The target is dTDP-4-keto-6-deoxy-D-glucose epimerase from a Microgenomates group bacterium, and the binder is a nanobody.

Target sequence: MTMIMTQFYHPIPDLEIKNGIYKTKIDGLYFVSSQLHEDSRGFFAELCKIPSLNEILDKPFIIKQINHAHSQTYVVRGMHAESWRKLVAIVKGTAFCALVDIRPDSLTFKQVEIFNLGPQALYGCLFVPIGVANSIAVEKDEVEYLYFVDALYKDRNPKGDQAISLFDPDLQIPWPIEKEKMIISERDQKSVQLRDLYPEKF

Starting nanobody, numbered sequentially from its first residue: QVQLVESGGGLVQPRGSLRLSCAASGFTSRIYLISWYRQAPGKEREMVSTIYYLTGITNYSDSVKGRFTISRDNAKNTVYLHMNSLKPEDTAVYYCNAFLGGGNPWGQGTQVTVSS

Predicted structure:
């Protein structure tokens, strides 16, 4: 019997496609590395070179909107698969980030990749394709989260948006925060289970 | 530029133990991950173990899991690979690699030979 254990993502050389862009176990989910250049004032980083990312993608990623979320300790946001592609970064603090492939026809359907993202853990961006749900959990301190999207909010097809339960029993995300301490929006508390969306895949 | 120097390789009998060291110096960029790789003659370089430099989270290839342990000593800027229950198949040059987000240097390698 093979046991699948969720472990933190490691951007080892074997995973590099090119240009500091790394594959994950989820098809189309990429880690985009960013080097921190430090001096006595702090740091500088080229967070993502969009032309380099576009060399990997089937369709160019054209940023249309930039969103910023500040999250206090114990906030958990997710799991969201919205009708836009996203480039996601934790620019301050450290976040536990679980991503799950909820595309029913994907070869990586139901796969979960977990990251420990931020300048003090693993710095870079995630490129999140449509149909991959993302999340963040703030175990300590506070987090500044940016995400760059390829559509304006008003131009999305809201019927293409999906929110999957943080506590989906088929996914069993190992959240680093006790459930009773979590600060979760009403929307995220009322999200569905994956087998309710795609009962034929279970 | 970050430089990596491996040491601790040598000749060892089967079922023996060895400790490799990867000393990092010349920090101008933050190191996020240190990985051990090995390359046997005629084979491609393969991952052995990784450690997140700042958090200490580790990973192991299936071929060494349960036999090798990766650890860090941040005060010495050194990552160790404790190799136990060594087999002739573990014979290789062992390299460390640092993930900085760019450049990602390799060390020179250290030879491990497990005699039959």
């Amino acid at each position: 019997m093979t046991m699948i254990m969720t472990q933190f993502y490691h951007p080892i050389p074997d995973l590099e496609i090119k240009n500091g862009i790394y594959k994950t176990k989820i098809d189309g989910l990429y880690f985009v590395s960013s080097q921190l250049h430090e001096d006595s004032r702090g740091f500088f980083a080229e967070l993502c070179k969009i032309p380099s990312l576009n060399e990997i993608l089937d369709k160019p990623f054209i940023i249309k909107q930039i969103n910023h979320a500040h999250s206090q300790t114990y906030v958990v946001r997710g799991m969201h698969a919205e009708s836009w592609r996203k480039l996601v970064a934790i620019v301050k603090g450290t976040a536990f980030c679980a991503l799950v492939d909820i595309r029913p026809d994907s070869l990586t359907f139901k796969q979960v990749e977990i990251f420990n993202l931020g300048p003090q853990a693993l710095y870079g961006c995630l490129f999140v394709p449509i149909g991959v749900a993302n999340s963040i959990a703030v175990e300590k301190d506070e987090v500044e989260y940016l995400y760059f999207v390829d559509a304006l909010y008003k131009d999305r097809n809201p019927k293409g948006d999906q929110a999957i339960s943080l506590f989906d029993p088929d996914l069993q995300i190992p959240w680093p925060i006790e459930k009773e301490k979590m600060i979760i929006s009403e929307r995220d508390q009322k999200s569905v289970q994956l087998r309710d969306l795609y009962p034929e895949k279970f | 530029q970050v430089q990596l120097v491996e040491s601790g390789g040598g000749l060892v009998q089967p079922r023996g133990s060895l400790r490799l060291s990867c000393a990092a110096s010349g920090f101008t960029s933050r190191i996020y991950l240190i990985s051990w790789y090995r390359q046997a003659p005629g084979k491609e370089r393969e991952m052995v173990s990784t450690i997140y430099y700042l958090t200490g989270i580790t990973n192991y290839s299936d071929s060494v899991k349960g036999r090798f342990t990766i650890s860090r000593d941040n005060a010495k800027n050194t990552v160790y690979l404790h190799m136990n229950s060594l087999k002739p198949e573990d014979t290789a040059v062992y390299y460390c690699n640092a993930f900085l987000g760019g450049g990602n240097p390799w060390g020179q390698g250290t030879q491990v030979t497990v005699s039959s």

Structures and outcomes alike are computed, not measured: each effect comes from comparing a structure prediction model's interface scores for the designs.

## Round 1: N104F

The first mutation is in CDR3, where N104 of the starting nanobody hydrogen-bonds to Y22 of the target. Phenylalanine replaces this small polar side chain with a large aromatic one.

Predicted affinity rises, and N104F becomes the current lead. F104 is modelled against P11, I12, P13 and Y22 of the target, a wider set of neighbors than N104 had. The likely reason is that a greasy ring suits this largely nonpolar patch better than an amide does, even at the cost of a hydrogen bond. Elsewhere, the binder's Y32 exchanges its hydrogen bond to the backbone of P119 for ones to the backbones of S34 and L36.

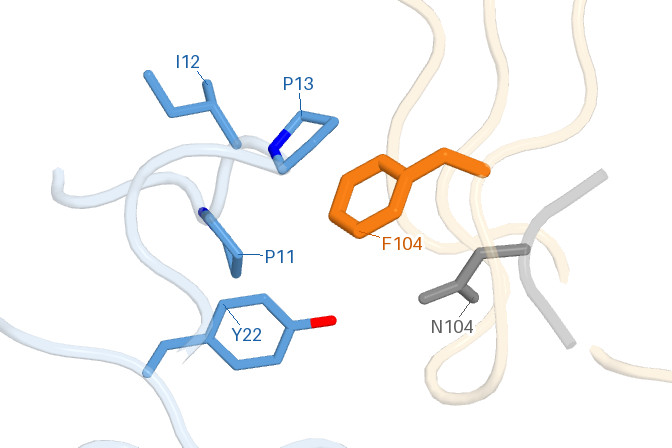
Close-up of N104F with target residues P11, I12, P13 and Y22; the old side chain is gray, the new one orange and the target's residues blue. Throughout, dashed lines are the polar contacts of just the one model drawn; the text follows the consensus of the predictions, so the two can differ.

## Round 2: I57M

I57, in CDR2, rests against F8 and N116 of the target. Methionine is also nonpolar, but longer and unbranched.

Predicted affinity is essentially unchanged, so the current lead stays as it is. M57 meets the same two residues, F8 and N116. One nonpolar side chain probably does the job here about as well as the other. The binder's S29 loses its contact with Q35 in the model, with no visible effect on the prediction.

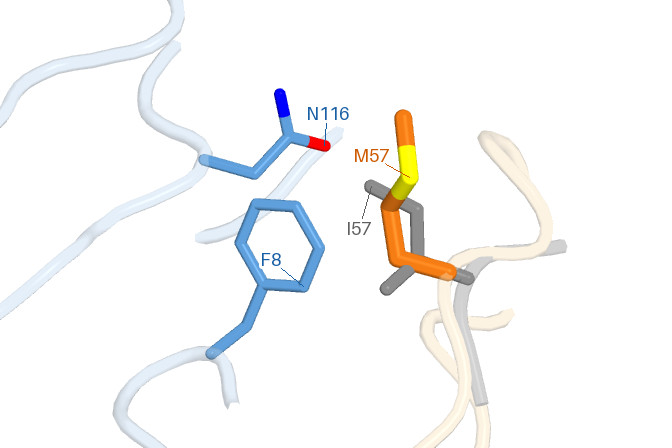
Close-up of I57M with target residues F8 and N116.

## Round 3: T28K, Y32G, T55H and G101F

Four mutations arrive together. In CDR1, T28 sits at the fringe of the interface near H37 and E38, while Y32 hydrogen-bonds to the backbones of S34 and L36 and contacts L122 and Y123. In CDR2, T55 hydrogen-bonds to N116 and touches A121. In CDR3, the backbone of G101 hydrogen-bonds to S33.

The combination is predicted to weaken binding severely, and the current lead is kept. The model no longer places the nanobody reliably, so there are no new contacts to interpret. Y32G removes a whole aromatic side chain and G101F adds one, and either could be disruptive, but nothing here separates the four.

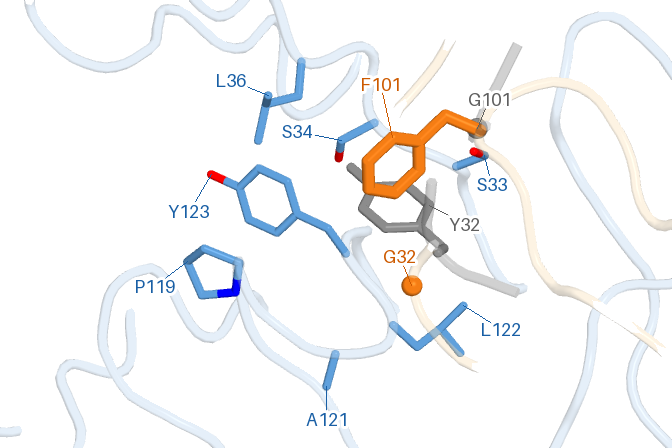
Close-up of Y32G and G101F with target residues S33, S34, L36, P119, A121, L122 and Y123.

## Round 4: T50S

T50, in CDR2, packs against H10 of the target. Serine keeps the hydroxyl but drops a methyl group.

Predicted affinity falls, and T50 stays in the current lead. S50 makes only marginal contact with H10, which fits the loss of that methyl. The binder's Y32 also gives up its hydrogen bond to the backbone of L36, so the change is not purely local.

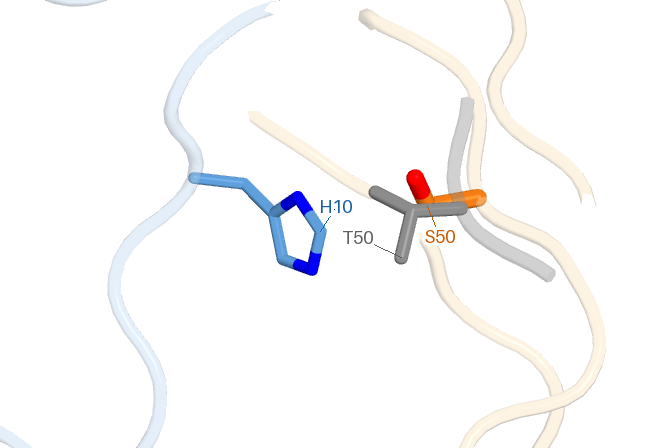
Close-up of T50S with target residue H10.

## Round 5: F104L

This mutation returns to position 104, where the lead's phenylalanine packs against P11, I12, P13 and Y22. Leucine is still nonpolar, but smaller and not aromatic. Is greasiness alone enough here?

Predicted affinity drops sharply, and F104 stays. The model finds no dependable placement for the variant, so its contacts cannot be read. The likely lesson is that this patch wants the size or flatness of an aromatic ring, not just a nonpolar side chain.

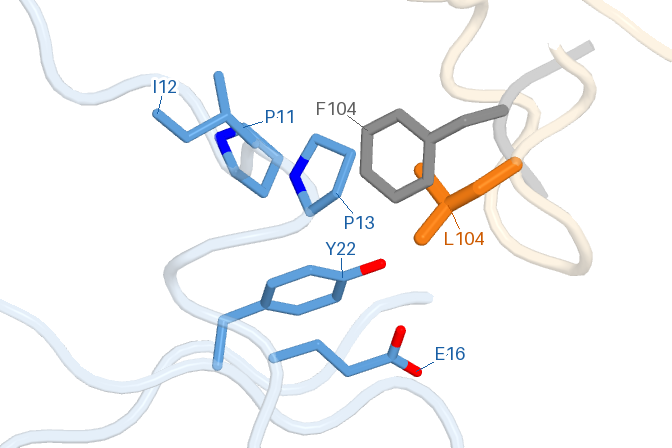
Close-up of F104L with target residues P11, I12, P13, E16 and Y22.

## Round 6: S29T, R30W, L100V and F104A

Again four mutations are made at once. In CDR1, S29 hydrogen-bonds to Q35 and H37, and R30 forms a salt bridge with E38, along with hydrogen bonds to the backbones of L36 and P119. In CDR3, L100 lies at the edge of the contact with Q35, and F104 covers P11, I12, P13 and Y22.

The set is predicted to weaken binding greatly, and the current lead is unchanged. Once more the modelled placement is too uncertain to interpret. R30W discards a positive charge that faces an acidic residue, and F104A removes a ring, so both are plausible contributors, but the blame cannot be divided.

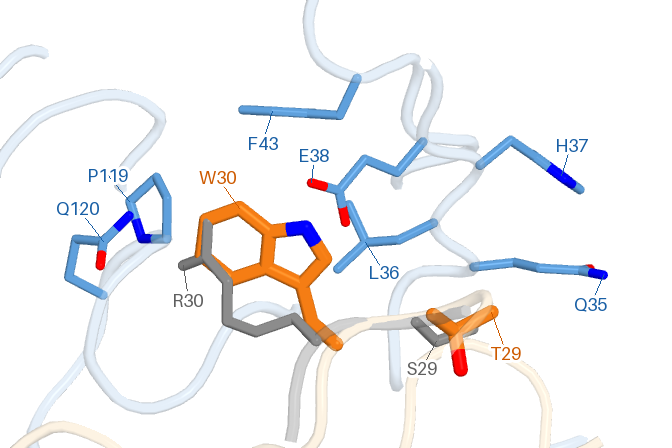
Close-up of S29T and R30W with target residues Q35, L36, H37, E38, F43, P119 and Q120.

## Round 7: Y52W

Y52, in CDR2, packs against F8, N116, A121 and L122, and its side chain hydrogen-bonds to the backbone of Y9. Tryptophan offers a larger aromatic system without the hydroxyl.

Predicted affinity falls, and Y52 is kept. W52 contacts only H10 and L122, and the hydrogen bond to Y9 is gone. Tryptophan's extra bulk probably fits poorly where tyrosine sat. The binder's S29 also loses its contacts with Q35.

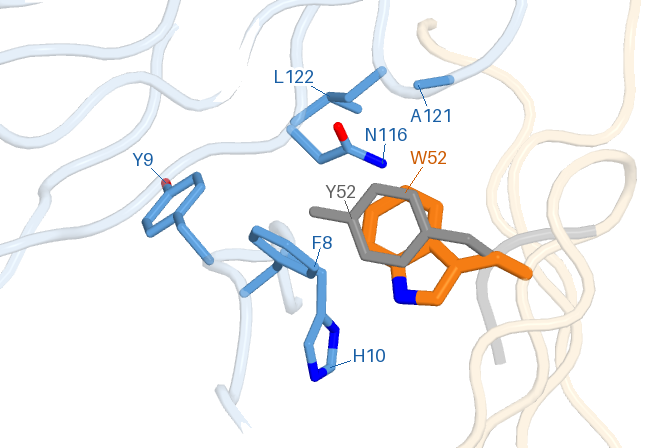
Close-up of Y52W with target residues F8, Y9, H10, N116, A121 and L122.

## Round 8: Y32Q, L33V, T50S and I57M

Two of these four mutations have been seen alone. In CDR1, Y32 hydrogen-bonds to the backbones of S34 and L36 and packs on L122 and Y123, while L33 packs on H10. In CDR2, T50 also meets H10, and I57 meets F8 and N116.

This combination is predicted to strengthen binding by a large margin, and all four mutations join N104F in the current lead. Q32 now hydrogen-bonds to the backbone of Y123, V33 still packs on H10, S50 both packs on and hydrogen-bonds to H10, and M57 keeps its two neighbors. Since T50S alone lowered the prediction and I57M alone left it level, the gain presumably depends on Y32Q, L33V or the way the four work together. The contacts do not settle which, and several around S29 and R30 are actually lost.

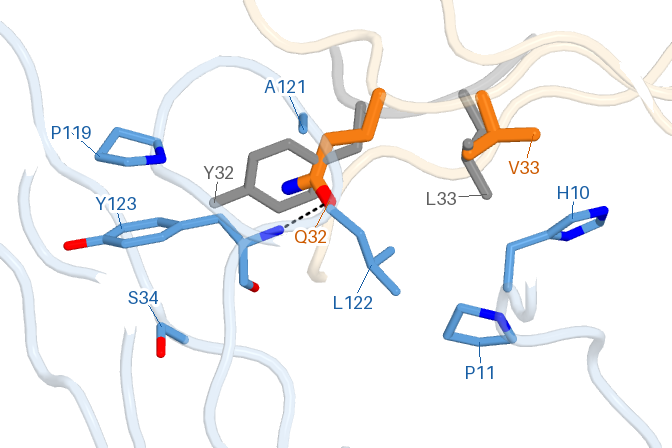
Close-up of Y32Q and L33V with target residues H10, P11, S34, P119, A121, L122 and Y123.

## Round 9: F99L

F99, in CDR3, packs against P11, F31 and L122 of the target. Leucine keeps the nonpolar character but gives up the ring.

Predicted affinity drops steeply, and F99 remains in the current lead. No trustworthy placement emerges, so the new contacts are unknown. Leucine is probably too small, or too unlike a flat ring, to replace phenylalanine here.

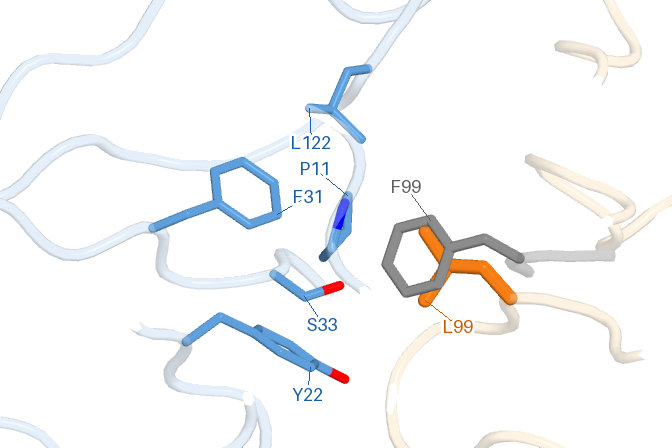
Close-up of F99L with target residues P11, Y22, F31, S33 and L122.

## Round 10: Y52L

Position 52 is tested again. Y52 still packs on F8, N116, A121 and L122 and hydrogen-bonds to the backbone of Y9. Leucine is nonpolar, with neither ring nor hydroxyl.

The mutation is predicted to weaken binding, and Y52 stays. L52 keeps N116, A121 and L122 and adds H10, but loses F8 and the hydrogen bond to Y9. Leucine has no polar group with which to replace that bond, a likely part of the cost. The binder's N59 also loses its packing on Q7 and F8.

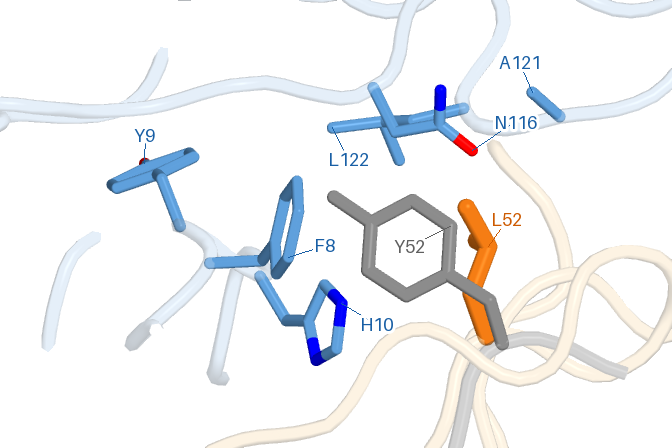
Close-up of Y52L with target residues F8, Y9, H10, N116, A121 and L122.

## Round 11: N59L

N59, in CDR2, packs on Q7 and F8, and its side chain hydrogen-bonds to the backbone of F8. Leucine is similar in size but nonpolar.

Predicted affinity falls dramatically, and N59 is retained. The model cannot place the variant with confidence. Leucine's side chain cannot form a hydrogen bond, which probably matters beside an exposed piece of backbone.

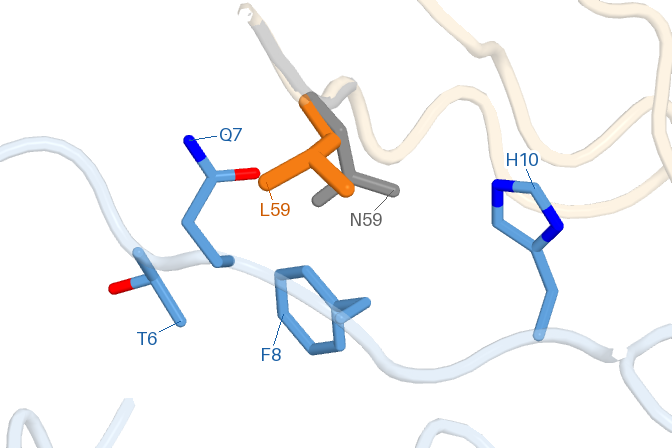
Close-up of N59L, the variant laid onto the earlier design's pose, with target residues T6, Q7, F8 and H10.

## Round 12: Q32M, Y52T, T55E and F104M

Four mutations span all three CDRs. Q32 hydrogen-bonds to the backbone of Y123; Y52 packs on F8, N116, A121 and L122 and hydrogen-bonds to the backbone of Y9; T55 hydrogen-bonds to N116 and touches A121; and F104 packs on P11, I12, P13 and Y22.

Together they are predicted to weaken binding severely, so none is carried forward. The modelled nanobody shifts on the target. M32 packs on Y123 without the hydrogen bond, T52 reaches only H10, E55 keeps both of T55's contacts, and M104 loses P11. The small T52 gives up the most contacts, but the individual effects cannot be separated.

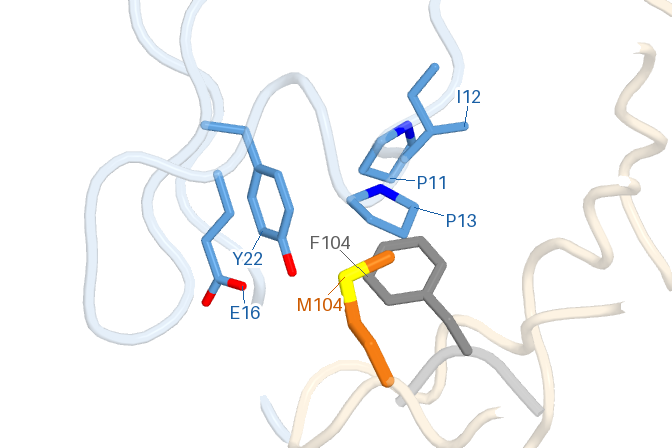
Close-up of F104M with target residues P11, I12, P13, E16 and Y22.

## Round 13: Y52N

Asparagine now takes the place of Y52, whose ring packs on F8, N116, A121 and L122 and whose side chain hydrogen-bonds to the backbone of Y9. It is polar, but much smaller.

Predicted affinity falls heavily, and the current lead stands. N52 hydrogen-bonds to the backbone of A121, and every contact listed for Y52 disappears. One new hydrogen bond probably cannot make up for the lost aromatic surface.

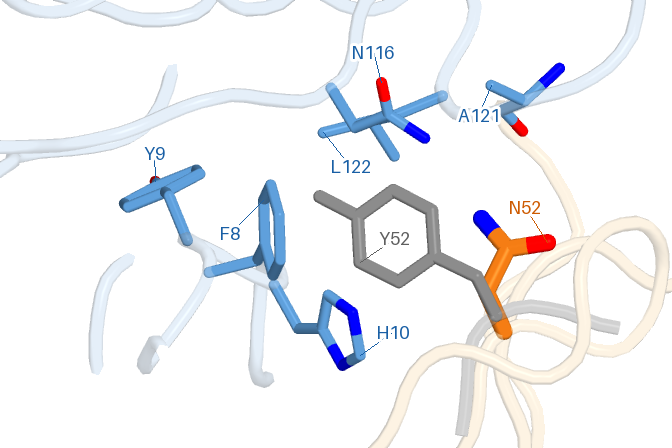
Close-up of Y52N with target residues F8, Y9, H10, N116, A121 and L122.

## Round 14: F99P

F99 packs on P11, F31 and L122. Proline is smaller, and its ring stiffens the backbone.

The mutation is predicted to weaken binding drastically, and F99 is kept. The whole pose moves: P99 now lies against I12, P13 and Y22, and its backbone hydrogen-bonds to Y22. Losing the aromatic side chain is a likely cause, though a stiffer loop could also contribute.

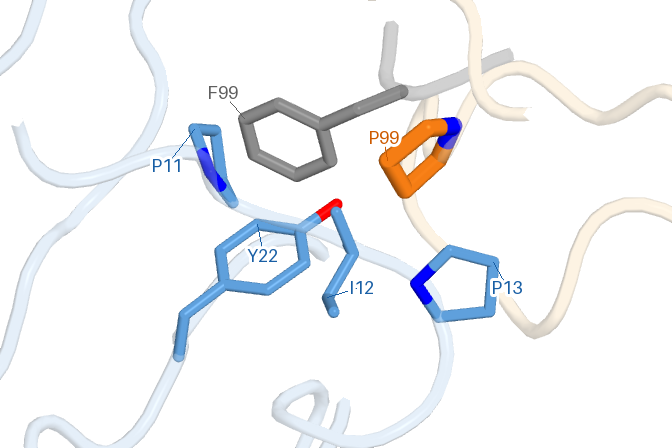
Close-up of F99P, the old binder laid onto the new pose, with target residues P11, I12, P13 and Y22.

## Round 15: S50D

S50 packs on and hydrogen-bonds to H10. Aspartate can also hydrogen-bond, but brings a negative charge.

Predicted affinity falls far, and S50 stays. D50 shows the same two contacts with H10, so the contacts do not explain the drop. The added charge may be unwelcome here, but that is only a guess.

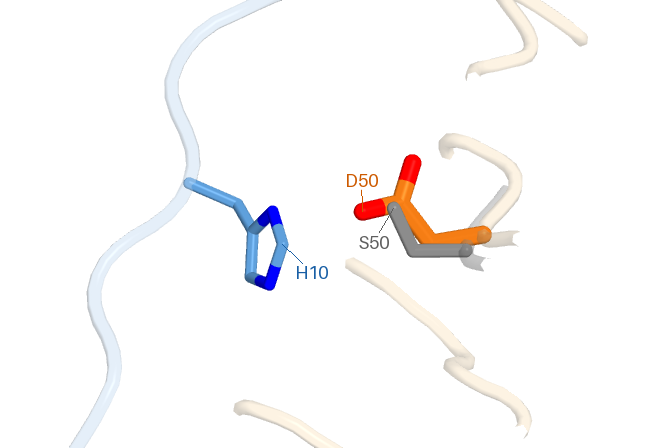
Close-up of S50D with target residue H10.

## The final design

The best design overall is the lead from round 8, carrying Y32Q, L33V, T50S, I57M and N104F. It is predicted to bind far more strongly than the starting nanobody.

Final nanobody sequence: QVQLVESGGGLVQPRGSLRLSCAASGFTSRIQVISWYRQAPGKEREMVSSIYYLTGMTNYSDSVKGRFTISRDNAKNTVYLHMNSLKPEDTAVYYCNAFLGGGFPWGQGTQVTVSS

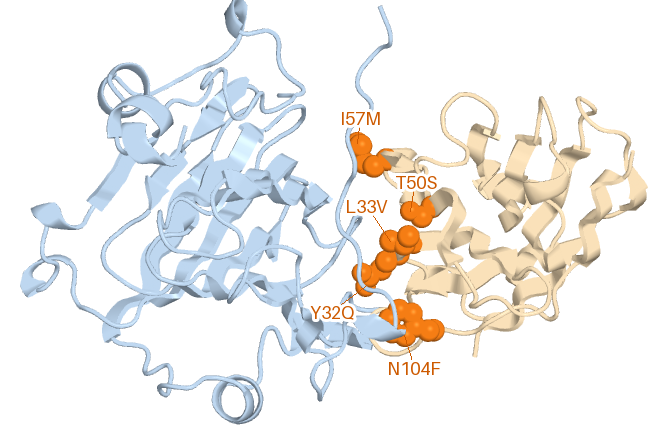
The whole final complex, with the target pale blue, the binder pale orange and the side chains that differ from the start as orange spheres.

## What this target wants from a binder

The predictions favor aromatic side chains at two CDR3 positions. Phenylalanine at 104 covers P11, I12, P13 and Y22, and phenylalanine at 99 covers P11, F31 and L122. Leucine fails at both in single tests, and proline fails at 99, so nonpolar character alone seems insufficient.

In CDR2, the predictions favor tyrosine at 52, which combines a ring with a hydrogen bond to the backbone of Y9. Tryptophan, leucine and asparagine each lose that bond and the contact with F8, and each scores worse. Asparagine at 59 also looks valuable for its hydrogen bond to the backbone of F8, and leucine is a poor substitute. Position 57 accepts isoleucine or methionine.

Position 50, facing H10, depends on its surroundings: serine is worse than threonine in one background, yet belongs to the much stronger combination. Aspartate is best avoided there. Glutamine at 32 and valine at 33 are promising but were never tested alone. R30, T55 and G101 make plausible contacts, but they changed only in groups, so their individual worth remains open.